# Designing a minibinder for a DUF3995 domain-containing protein

The target is a DUF3995 domain-containing protein from Alphaproteobacteria.

Target sequence: MAAPAARYLSAMLAMSLTWEIAQLPLYTLWVEGTPGEIAFAVLHCTGGDATIAAAALAVAILLTRSWYWPIQGWRRVTMVATVMGLGYTVFSEWMNVDLRQSWTYTAAMPRLPPWGTGLAPFLQWLLLPPLAMLAVRPPARPFAR

Starting binder: DPEYDEAMIKFLETTADAIRKILEAMASGKYSPEEIQELTTKEMKKVLKEFAKLMKELAKDPN

Folding the sequences together gives this model.
């Protein structure tokens, strides 16, 4: 059934929107952009976040063969989806900041080795999937209710 | 599952503490970008250590 996936993705969407707004001062867009440009970027990036969350969830279920997720394989799917989101954000930030120059960080954005990944997007994908998975955590029993 | 819950709580506490320290340092205006970067490296080592423990707990049970 799609209801647990919808709960997870809704949580990811809501938290990602909040995170995108909260992180704005660490990007030059906040200082240099018009309100319209800022609004578009937040919505566009939040939509991308939701898309990646959905893809990472689907791939995590597939790779772990957790066909009855979240009752089956909740732990493994959490781990795989989190790691995939982190890998995605490291690659995406490098590509867009260093290669395509689609956005730029201010000097205030702490950077992480080895690729100079911004701290804010890295923390986003470190924190949000484990938190969102709590919305679909199965009861202590080992099988479906 | 107290072991996973314990690891999750420790991860969240460590991460929240790191974010607080970094934000306070940034807001103070007292620190150069290089000093903020050093603080970030120090705090993220702690965060990633706890994250690794959390991932290890997630890996212990195949379900």
């Amino acid at each position: 059934m799609a209801a647990p996936a919808a709960r997870y993705l809704s949580a990811m969407l809501a938290m990602s929107l909040t995170w995108e707004i909260a992180q704005l001062p660490l990007y030059t867009l906040w200082v240099e952009g018009t309100p319209g440009e800022i609004a578009f970027a937040v919505l566009h990036c939040t939509g991308g976040d939701a898309t990646i969350a959905a893809a990472a969830l689907a791939v995590a279920i597939l790779l772990t063969r957790s066909w009855y997720w979240p009752i089956q394989g909740w732990r493994r799917v959490t781990m795989v989806a989190t790691v995939m989101g982190l890998g995605y954000t490291v690659f995406s930030e490098w590509m867009n900041v260093d290669l395509r120059q689609s956005w730029t960080y201010t000097a205030a954005m702490p950077r992480l080795p080895p690729w100079g990944t911004g701290l804010a997007p890295f923390l986003q994908w470190l924190l949000l999937p484990p938190l969102a998975m709590l919305a679909v955590r199965p009861p202590a029993r080992p099988f479906a209710r | 599952d107290p072991e996973y819950d314990e690891a999750m709580i420790k991860f969240l506490e460590t991460t929240a503490d790191a974010i607080r320290k970094i934000l306070e340092a940034m807001a103070s205006g007292k620190y150069s970008p290089e000093e903020i970067q050093e603080l970030t490296t120090k705090e993220m080592k702690k965060v990633l250590k706890e994250f690794a423990k959390l991932m290890k707990e997630l890996a212990k049970d195949p379900n």

Every structure and binding outcome here is a computational prediction, and none comes from an assay.

## The binder's two ends and first helix

What happens when the starting binder, our first incumbent, takes Y4W, D5H, E57D and L58F?

Result: The mutant underperforms badly in silico, with no reliable binding mode. In the incumbent, Y4 touches the target's W74 and R137, and D5 forms a salt bridge with that arginine. E57 makes a backbone hydrogen bond to target R75, while L58 lies against R75, T78 and M79. Lost charge pairing or crowding by larger rings could be responsible.

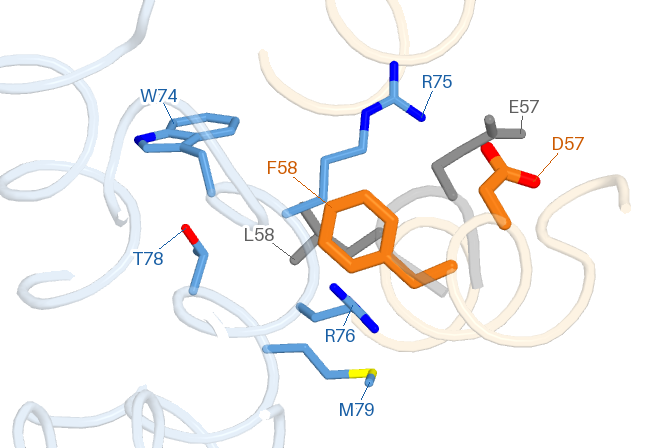
L58F and E57D overlaid on the incumbent's pose near target R75, T78 and M79, with old side chains gray, new ones orange and target residues blue. Here and below, any dashes link polar atoms that lie close in one sampled model; the text counts only contacts that most of the models share.

How does the binder fare with M8F and E57Q?

Result: The modelled interface deteriorates. Position 8 keeps the target's P130 but trades L131 for L134, and Q57 loses the hydrogen bond to target R75. Removing a negative charge near that arginine may matter more than the exchange of one leucine contact for another.

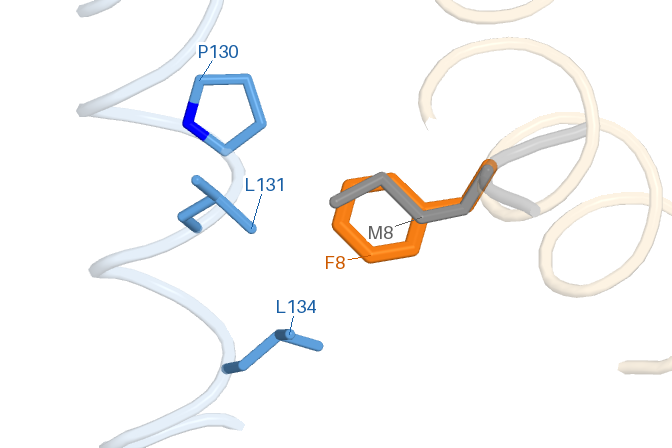
M8F beside target P130, L131 and L134.

What do Y4L and K56L do?

Result: This mutant outperforms the starting design in silico and becomes the incumbent. Where Y4 met the target's W74 and R137, L4 rests against R75, perhaps along the nonpolar stem of its side chain. Position 56 has no lasting target contact either way, and M8 loses target L131. A smaller residue may fit better at position 4, though leucine's preference for helices could also help at 56.

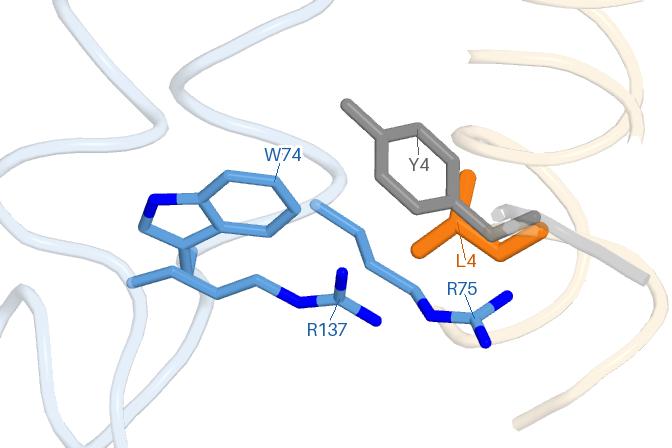
Y4L among target W74, R75 and R137.

What follows from combining M8F, F11W, R20K and T41D?

Result: The combination is predicted to stabilize the complex, and all four mutations are carried forward. W11 keeps phenylalanine's contacts with target L126 and L127 and extends to P130 and L131, a nonpolar stretch suited to a broad ring. F8 adds target W74, D41 grazes target R111, and position 20 stays out of contact. Binder M44, V47 and M55 gain contacts, while L48 loses one. W11 is a plausible contributor, but its effect is not isolated.

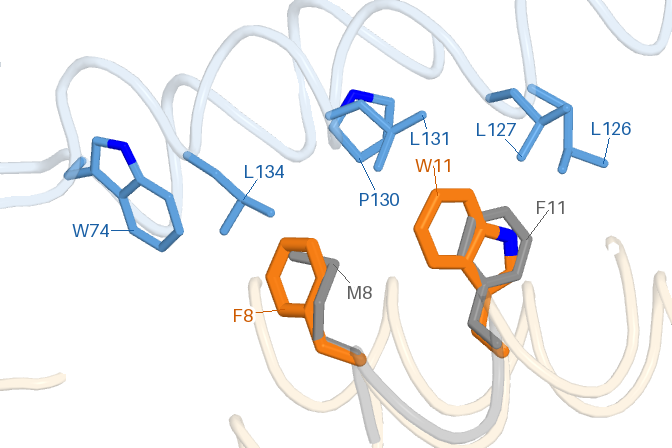
F11W and M8F against target W74, L126, L127, P130, L131 and L134.

## The second helix and the middle of the interface

How does the second helix respond to L58D and A59S?

Result: These mutations are expected to reduce affinity sharply, and the model cannot place the binder with confidence. L58 had covered the target's R75, T78 and M79, while A59 only brushed R76 and M79. Aspartate might seem a natural partner for the arginines, but it probably cannot replace leucine's nonpolar packing.

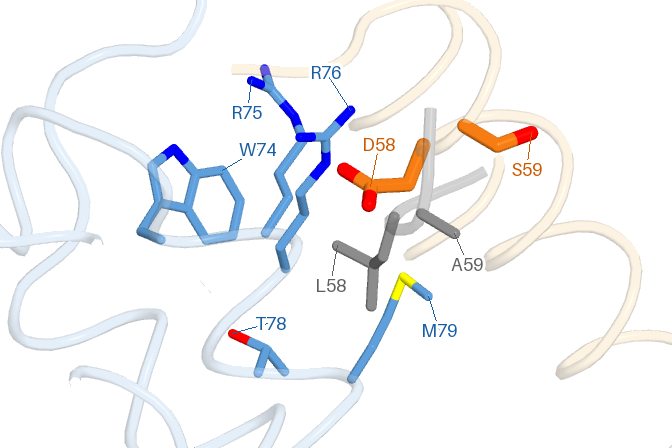
L58D and A59S near target R75, R76, T78 and M79.

What about M26V with A59Q?

Result: The modelled interface deteriorates greatly. Q59 makes fuller contact with target M79, but the shorter V26 no longer reaches target A108. Binder L4 picks up target W74 as F8 loses it, and W11 and V47 each lose a leucine contact. Changes so far from the mutations suggest that the binder sits differently.

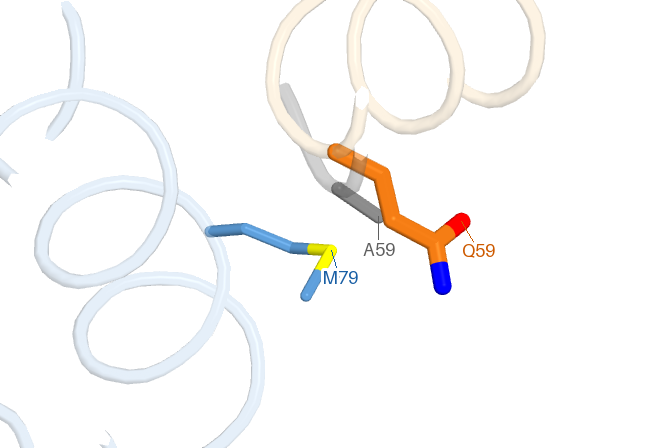
A59Q next to target M79.

What is the effect of W11F and Q37N?

Result: In silico, the mutant falls far below the incumbent. F11 holds the target's L126 and L127 but gives up P130 and L131, whereas N37 preserves the hydrogen bond to the backbone of target R111. Binder L4, I36 and D41 gain contacts, and V47 and M55 lose some. The smaller ring is a likely cause, although shortening residue 37 may contribute.

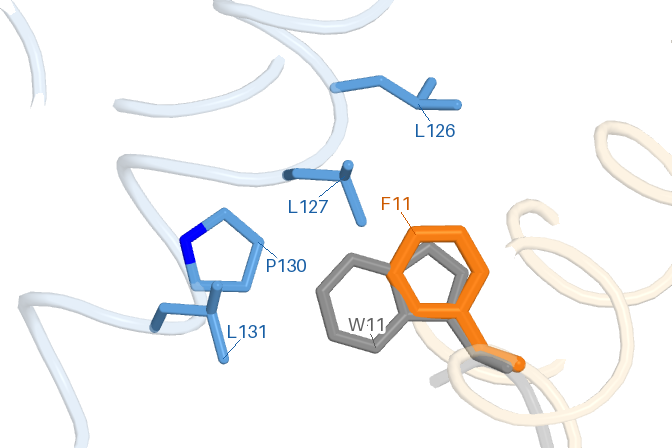
W11F facing target L126, L127, P130 and L131.

How do L12V, I19W, I22L and L48M affect the hydrophobic face?

Result: They are predicted to destabilize the complex severely, leaving no dependable pose. The incumbent's L12, I19 and L48 meet the target's L131, L123 and F122 respectively, and I22 skims L119. All the replacements are hydrophobic, so shape is the likelier problem, perhaps the bulk of tryptophan at 19.

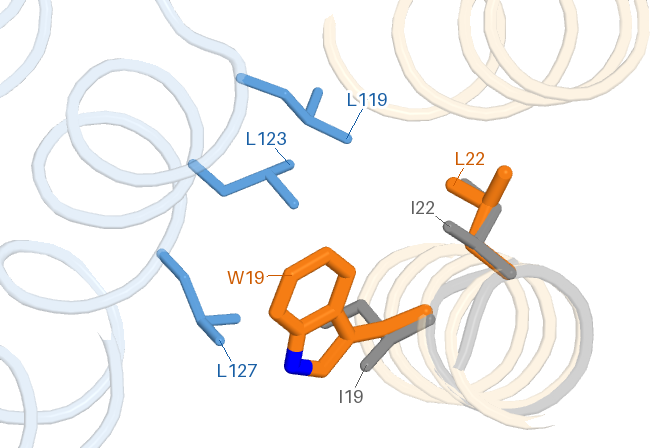
I19W and I22L near target L119, L123 and L127.

What comes of Q37T and E57V?

Result: A large drop in affinity is expected, and the binder's placement becomes uncertain. In the incumbent, Q37 hydrogen-bonds to the backbone of target R111, and E57 has both a backbone hydrogen bond and a salt bridge with target R75. Threonine may be too short for the first role, and valine cannot form a salt bridge. Both also branch close to the backbone, which tends to disfavor helices.

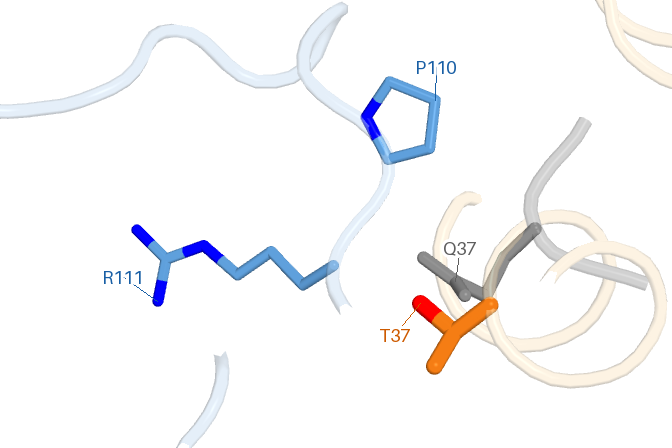
Q37T beside target P110 and R111.

## The N-terminus and the nonpolar face

Does the complex change with D1N and L4I?

Result: Yes, the modelled interface gets much worse. I4 still touches target R75, but neutral N1 loses aspartate's salt bridge to it. Binder W11, V47 and M55 each shed a contact too. The missing charge is a reasonable explanation, though isoleucine's shape could play a part.

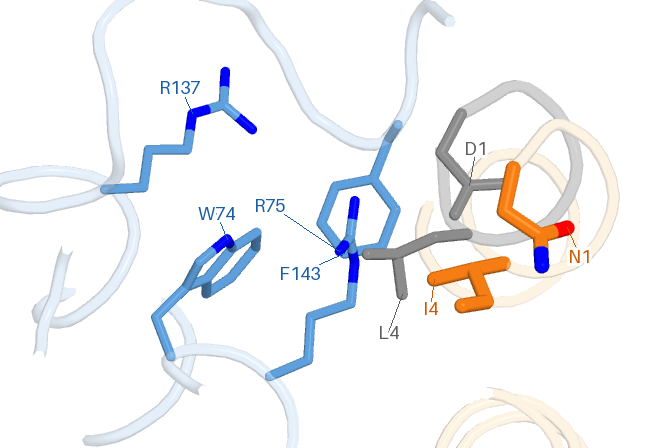
L4I and D1N near target W74, R75, R137 and F143.

What if L48Y and F51Y are introduced?

Result: The mutant underperforms in silico. Y48 still meets target F122, and Y51 retains target T82, L86 and L126. Binder W11, M44 and M55 each lose a contact, while A59 gains target M79. The tyrosines reach no new partners, and their hydroxyl groups may be poorly accommodated on this largely nonpolar surface.

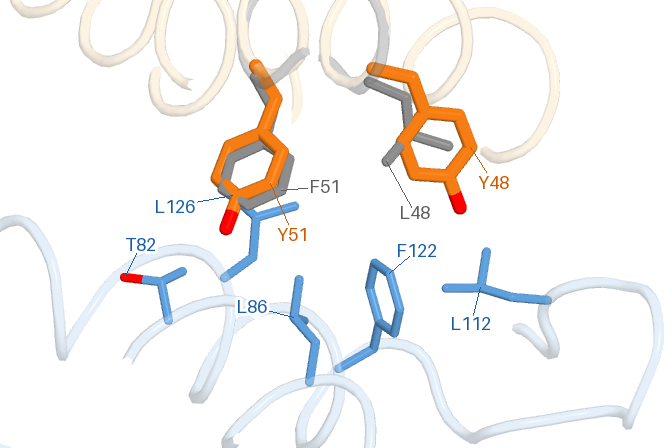
F51Y and L48Y against target T82, L86, L112, F122 and L126.

Where do P2K and F8M take the design?

Result: The pair is expected to enhance affinity, making this mutant the incumbent. Position 2 has no persistent target contact before or after. The restored M8 touches only target L134, where F8 also reached W74 and P130, so the contacts do not explain the gain. Flexible methionine may sit more comfortably beside the binder's W11, or replacing proline may alter the start of the helix.

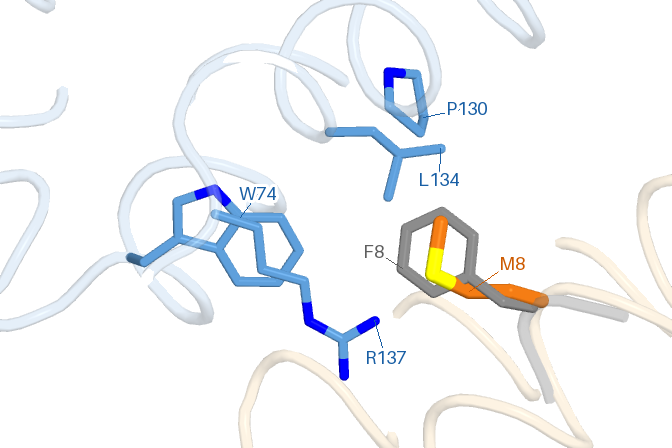
F8M near target W74, P130, L134 and R137.

What do D5Q and L12M bring?

Result: The prediction is a strongly destabilized complex. M12 keeps leucine's contact with target L131, but Q5 loses the salt bridge to target R137. Binder L4 gains target W74 and M55 loses target V83. Since position 12 keeps its partner, the lost charge is the more obvious suspect.

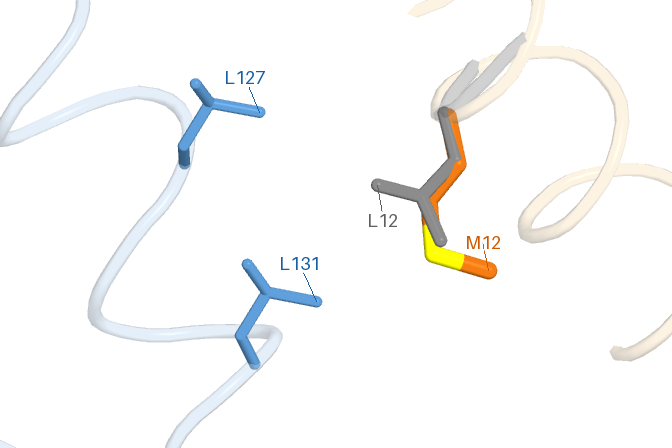
L12M beside target L127 and L131.

How does the interface take I22F and M55F?

Result: It deteriorates drastically in the model, which finds no convincing arrangement. I22 had only a glancing contact with target L119, while M55 fitted against target M79, T82 and V83. A rigid ring may be unable to follow that surface as methionine does, or F22 may disturb the binder's own packing.

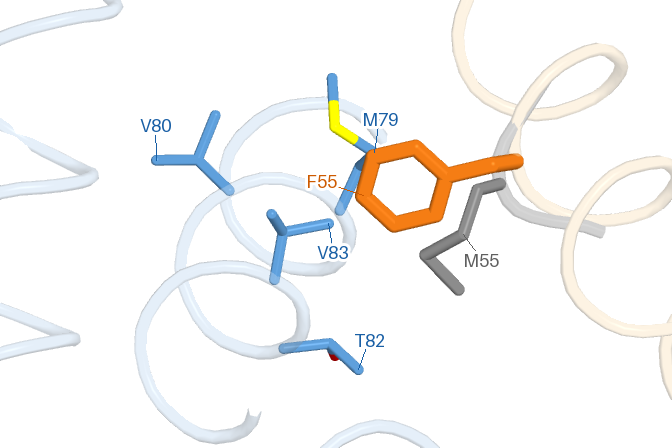
M55F overlaid on the incumbent's pose near target M79, V80, T82 and V83.

## The charged rim and the first helix

What is the outcome of L4V and D61L?

Result: Predicted affinity falls steeply, and no trustworthy pose emerges. L4 had leaned on target R75, and D61 lay at the fringe of target R76. Valine shortens the reach at position 4, while leucine removes a negative charge near the arginines. Either could be costly.

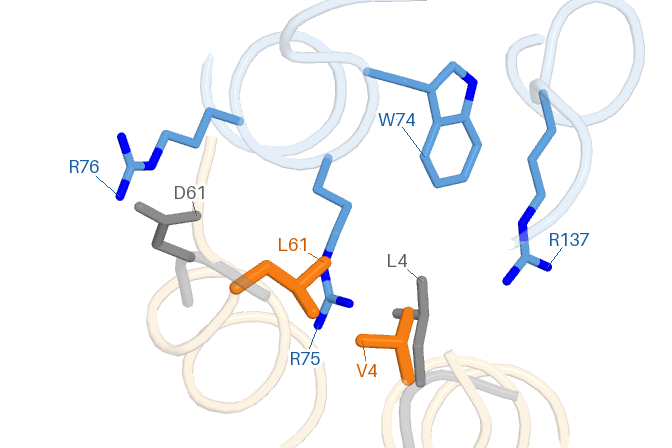
L4V and D61L overlaid on the incumbent's pose near target W74, R75, R76 and R137.

What happens when D1M accompanies W11F?

Result: The mutant underperforms by a wide margin in silico. M1 loses the salt bridge with target R75, and F11 again falls short of target P130 and L131. Binder M8 picks up that proline and L4 gains target W74, but V47 and M55 lose contacts. Both losses echo earlier mutants, supporting roles for D1 and W11 without separating them.

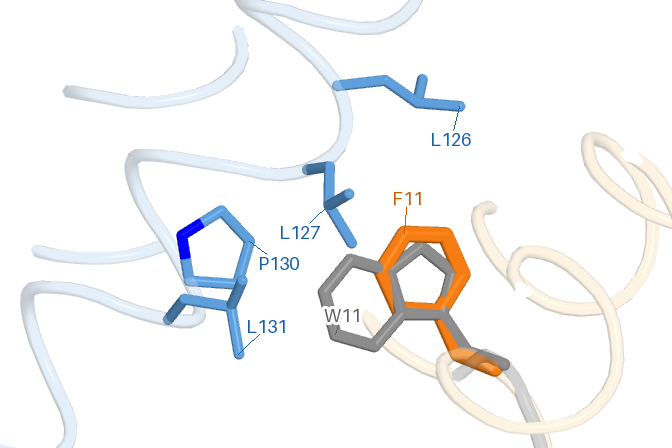
W11F alongside target L126, L127, P130 and L131.

How do D5A, D41E, E57R and A59L perform together?

Result: They are predicted to destabilize the complex greatly, with the docking left unresolved. D5A removes the acid paired with target R137, and E57R replaces the one paired with target R75 with a potentially repulsive positive charge. D41 and A59 had only marginal contacts, so the charge changes seem the likelier cause.

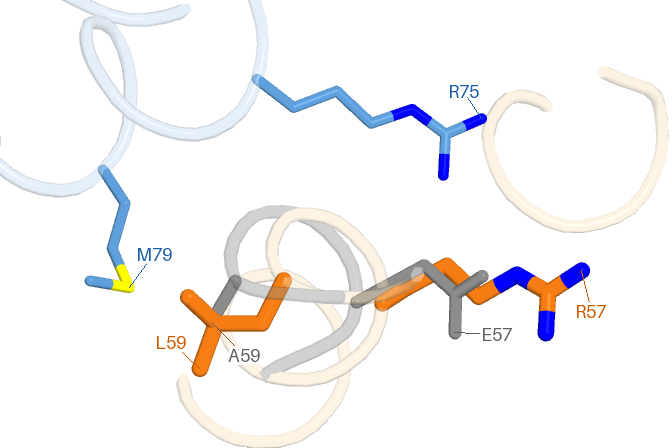
E57R and A59L near target R75 and M79.

And what of D5W, T15W, M26I and D61E?

Result: The modelled interface is far poorer, and the binder has no well-defined position. In the incumbent, D5 pairs with target R137, T15 touches target L127, M26 rests on target P110, and D61 just reaches target R76. Besides removing a salt bridge, these mutations put a large ring at position 15, where there may be little room.

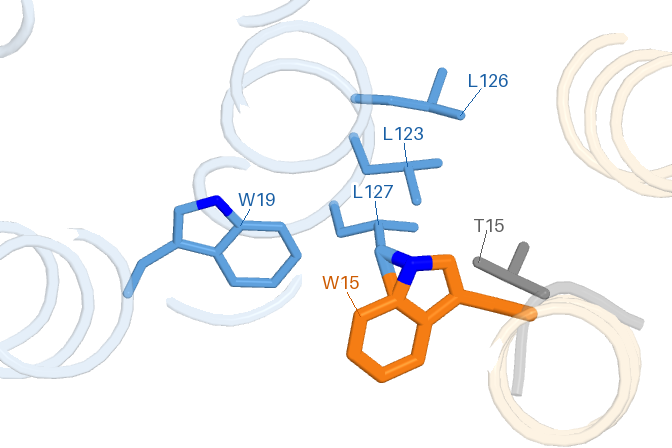
T15W near the target's W19, L123, L126 and L127.

## The whole interface

The best design is the incumbent reached with P2K and F8M. It differs from the start by P2K, Y4L, F11W, R20K, T41D and K56L, far outperforms it in silico, and has a confidently predicted interface.

Final binder: DKELDEAMIKWLETTADAIKKILEAMASGKYSPEEIQELTDKEMKKVLKEFAKLMLELAKDPN

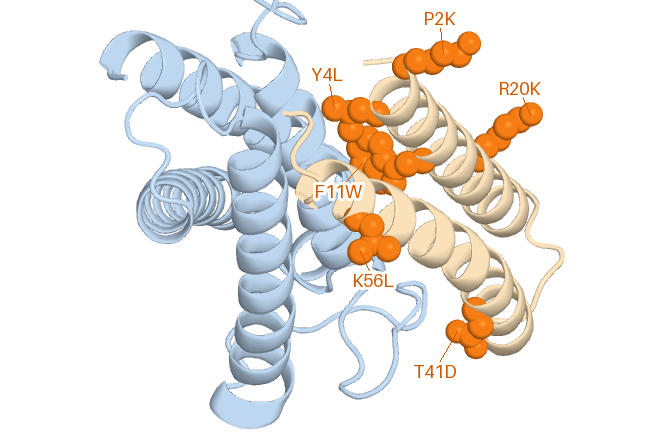
The final complex, with the target pale blue, the binder pale orange and side chains that differ from the start as orange spheres.

What does this target want from a binder? Every mutant changed several positions, so individual preferences are inferences, but the predictions favor a closely fitted nonpolar face with acids at its edge.

On the first helix, they favor a broad tryptophan at 11 across target L126, L127, P130 and L131, flanked by moderately sized L4, M8, L12, T15 and I19. On the second, M44, V47, L48 and F51 cover the region around target F122 and L126, while M55 and L58 supply aliphatic packing around target M79. Binder M26 and T40 meet target P110, and Q37 offers a hydrogen bond to the backbone of target R111.

At the rim, the predictions favor acidic D1 and E57 for target R75, and D5 for target R137. They argue against removing those charges, shrinking W11, making L58 polar, or putting larger aromatic side chains at 15, 19, 22, 48, 55 or 58.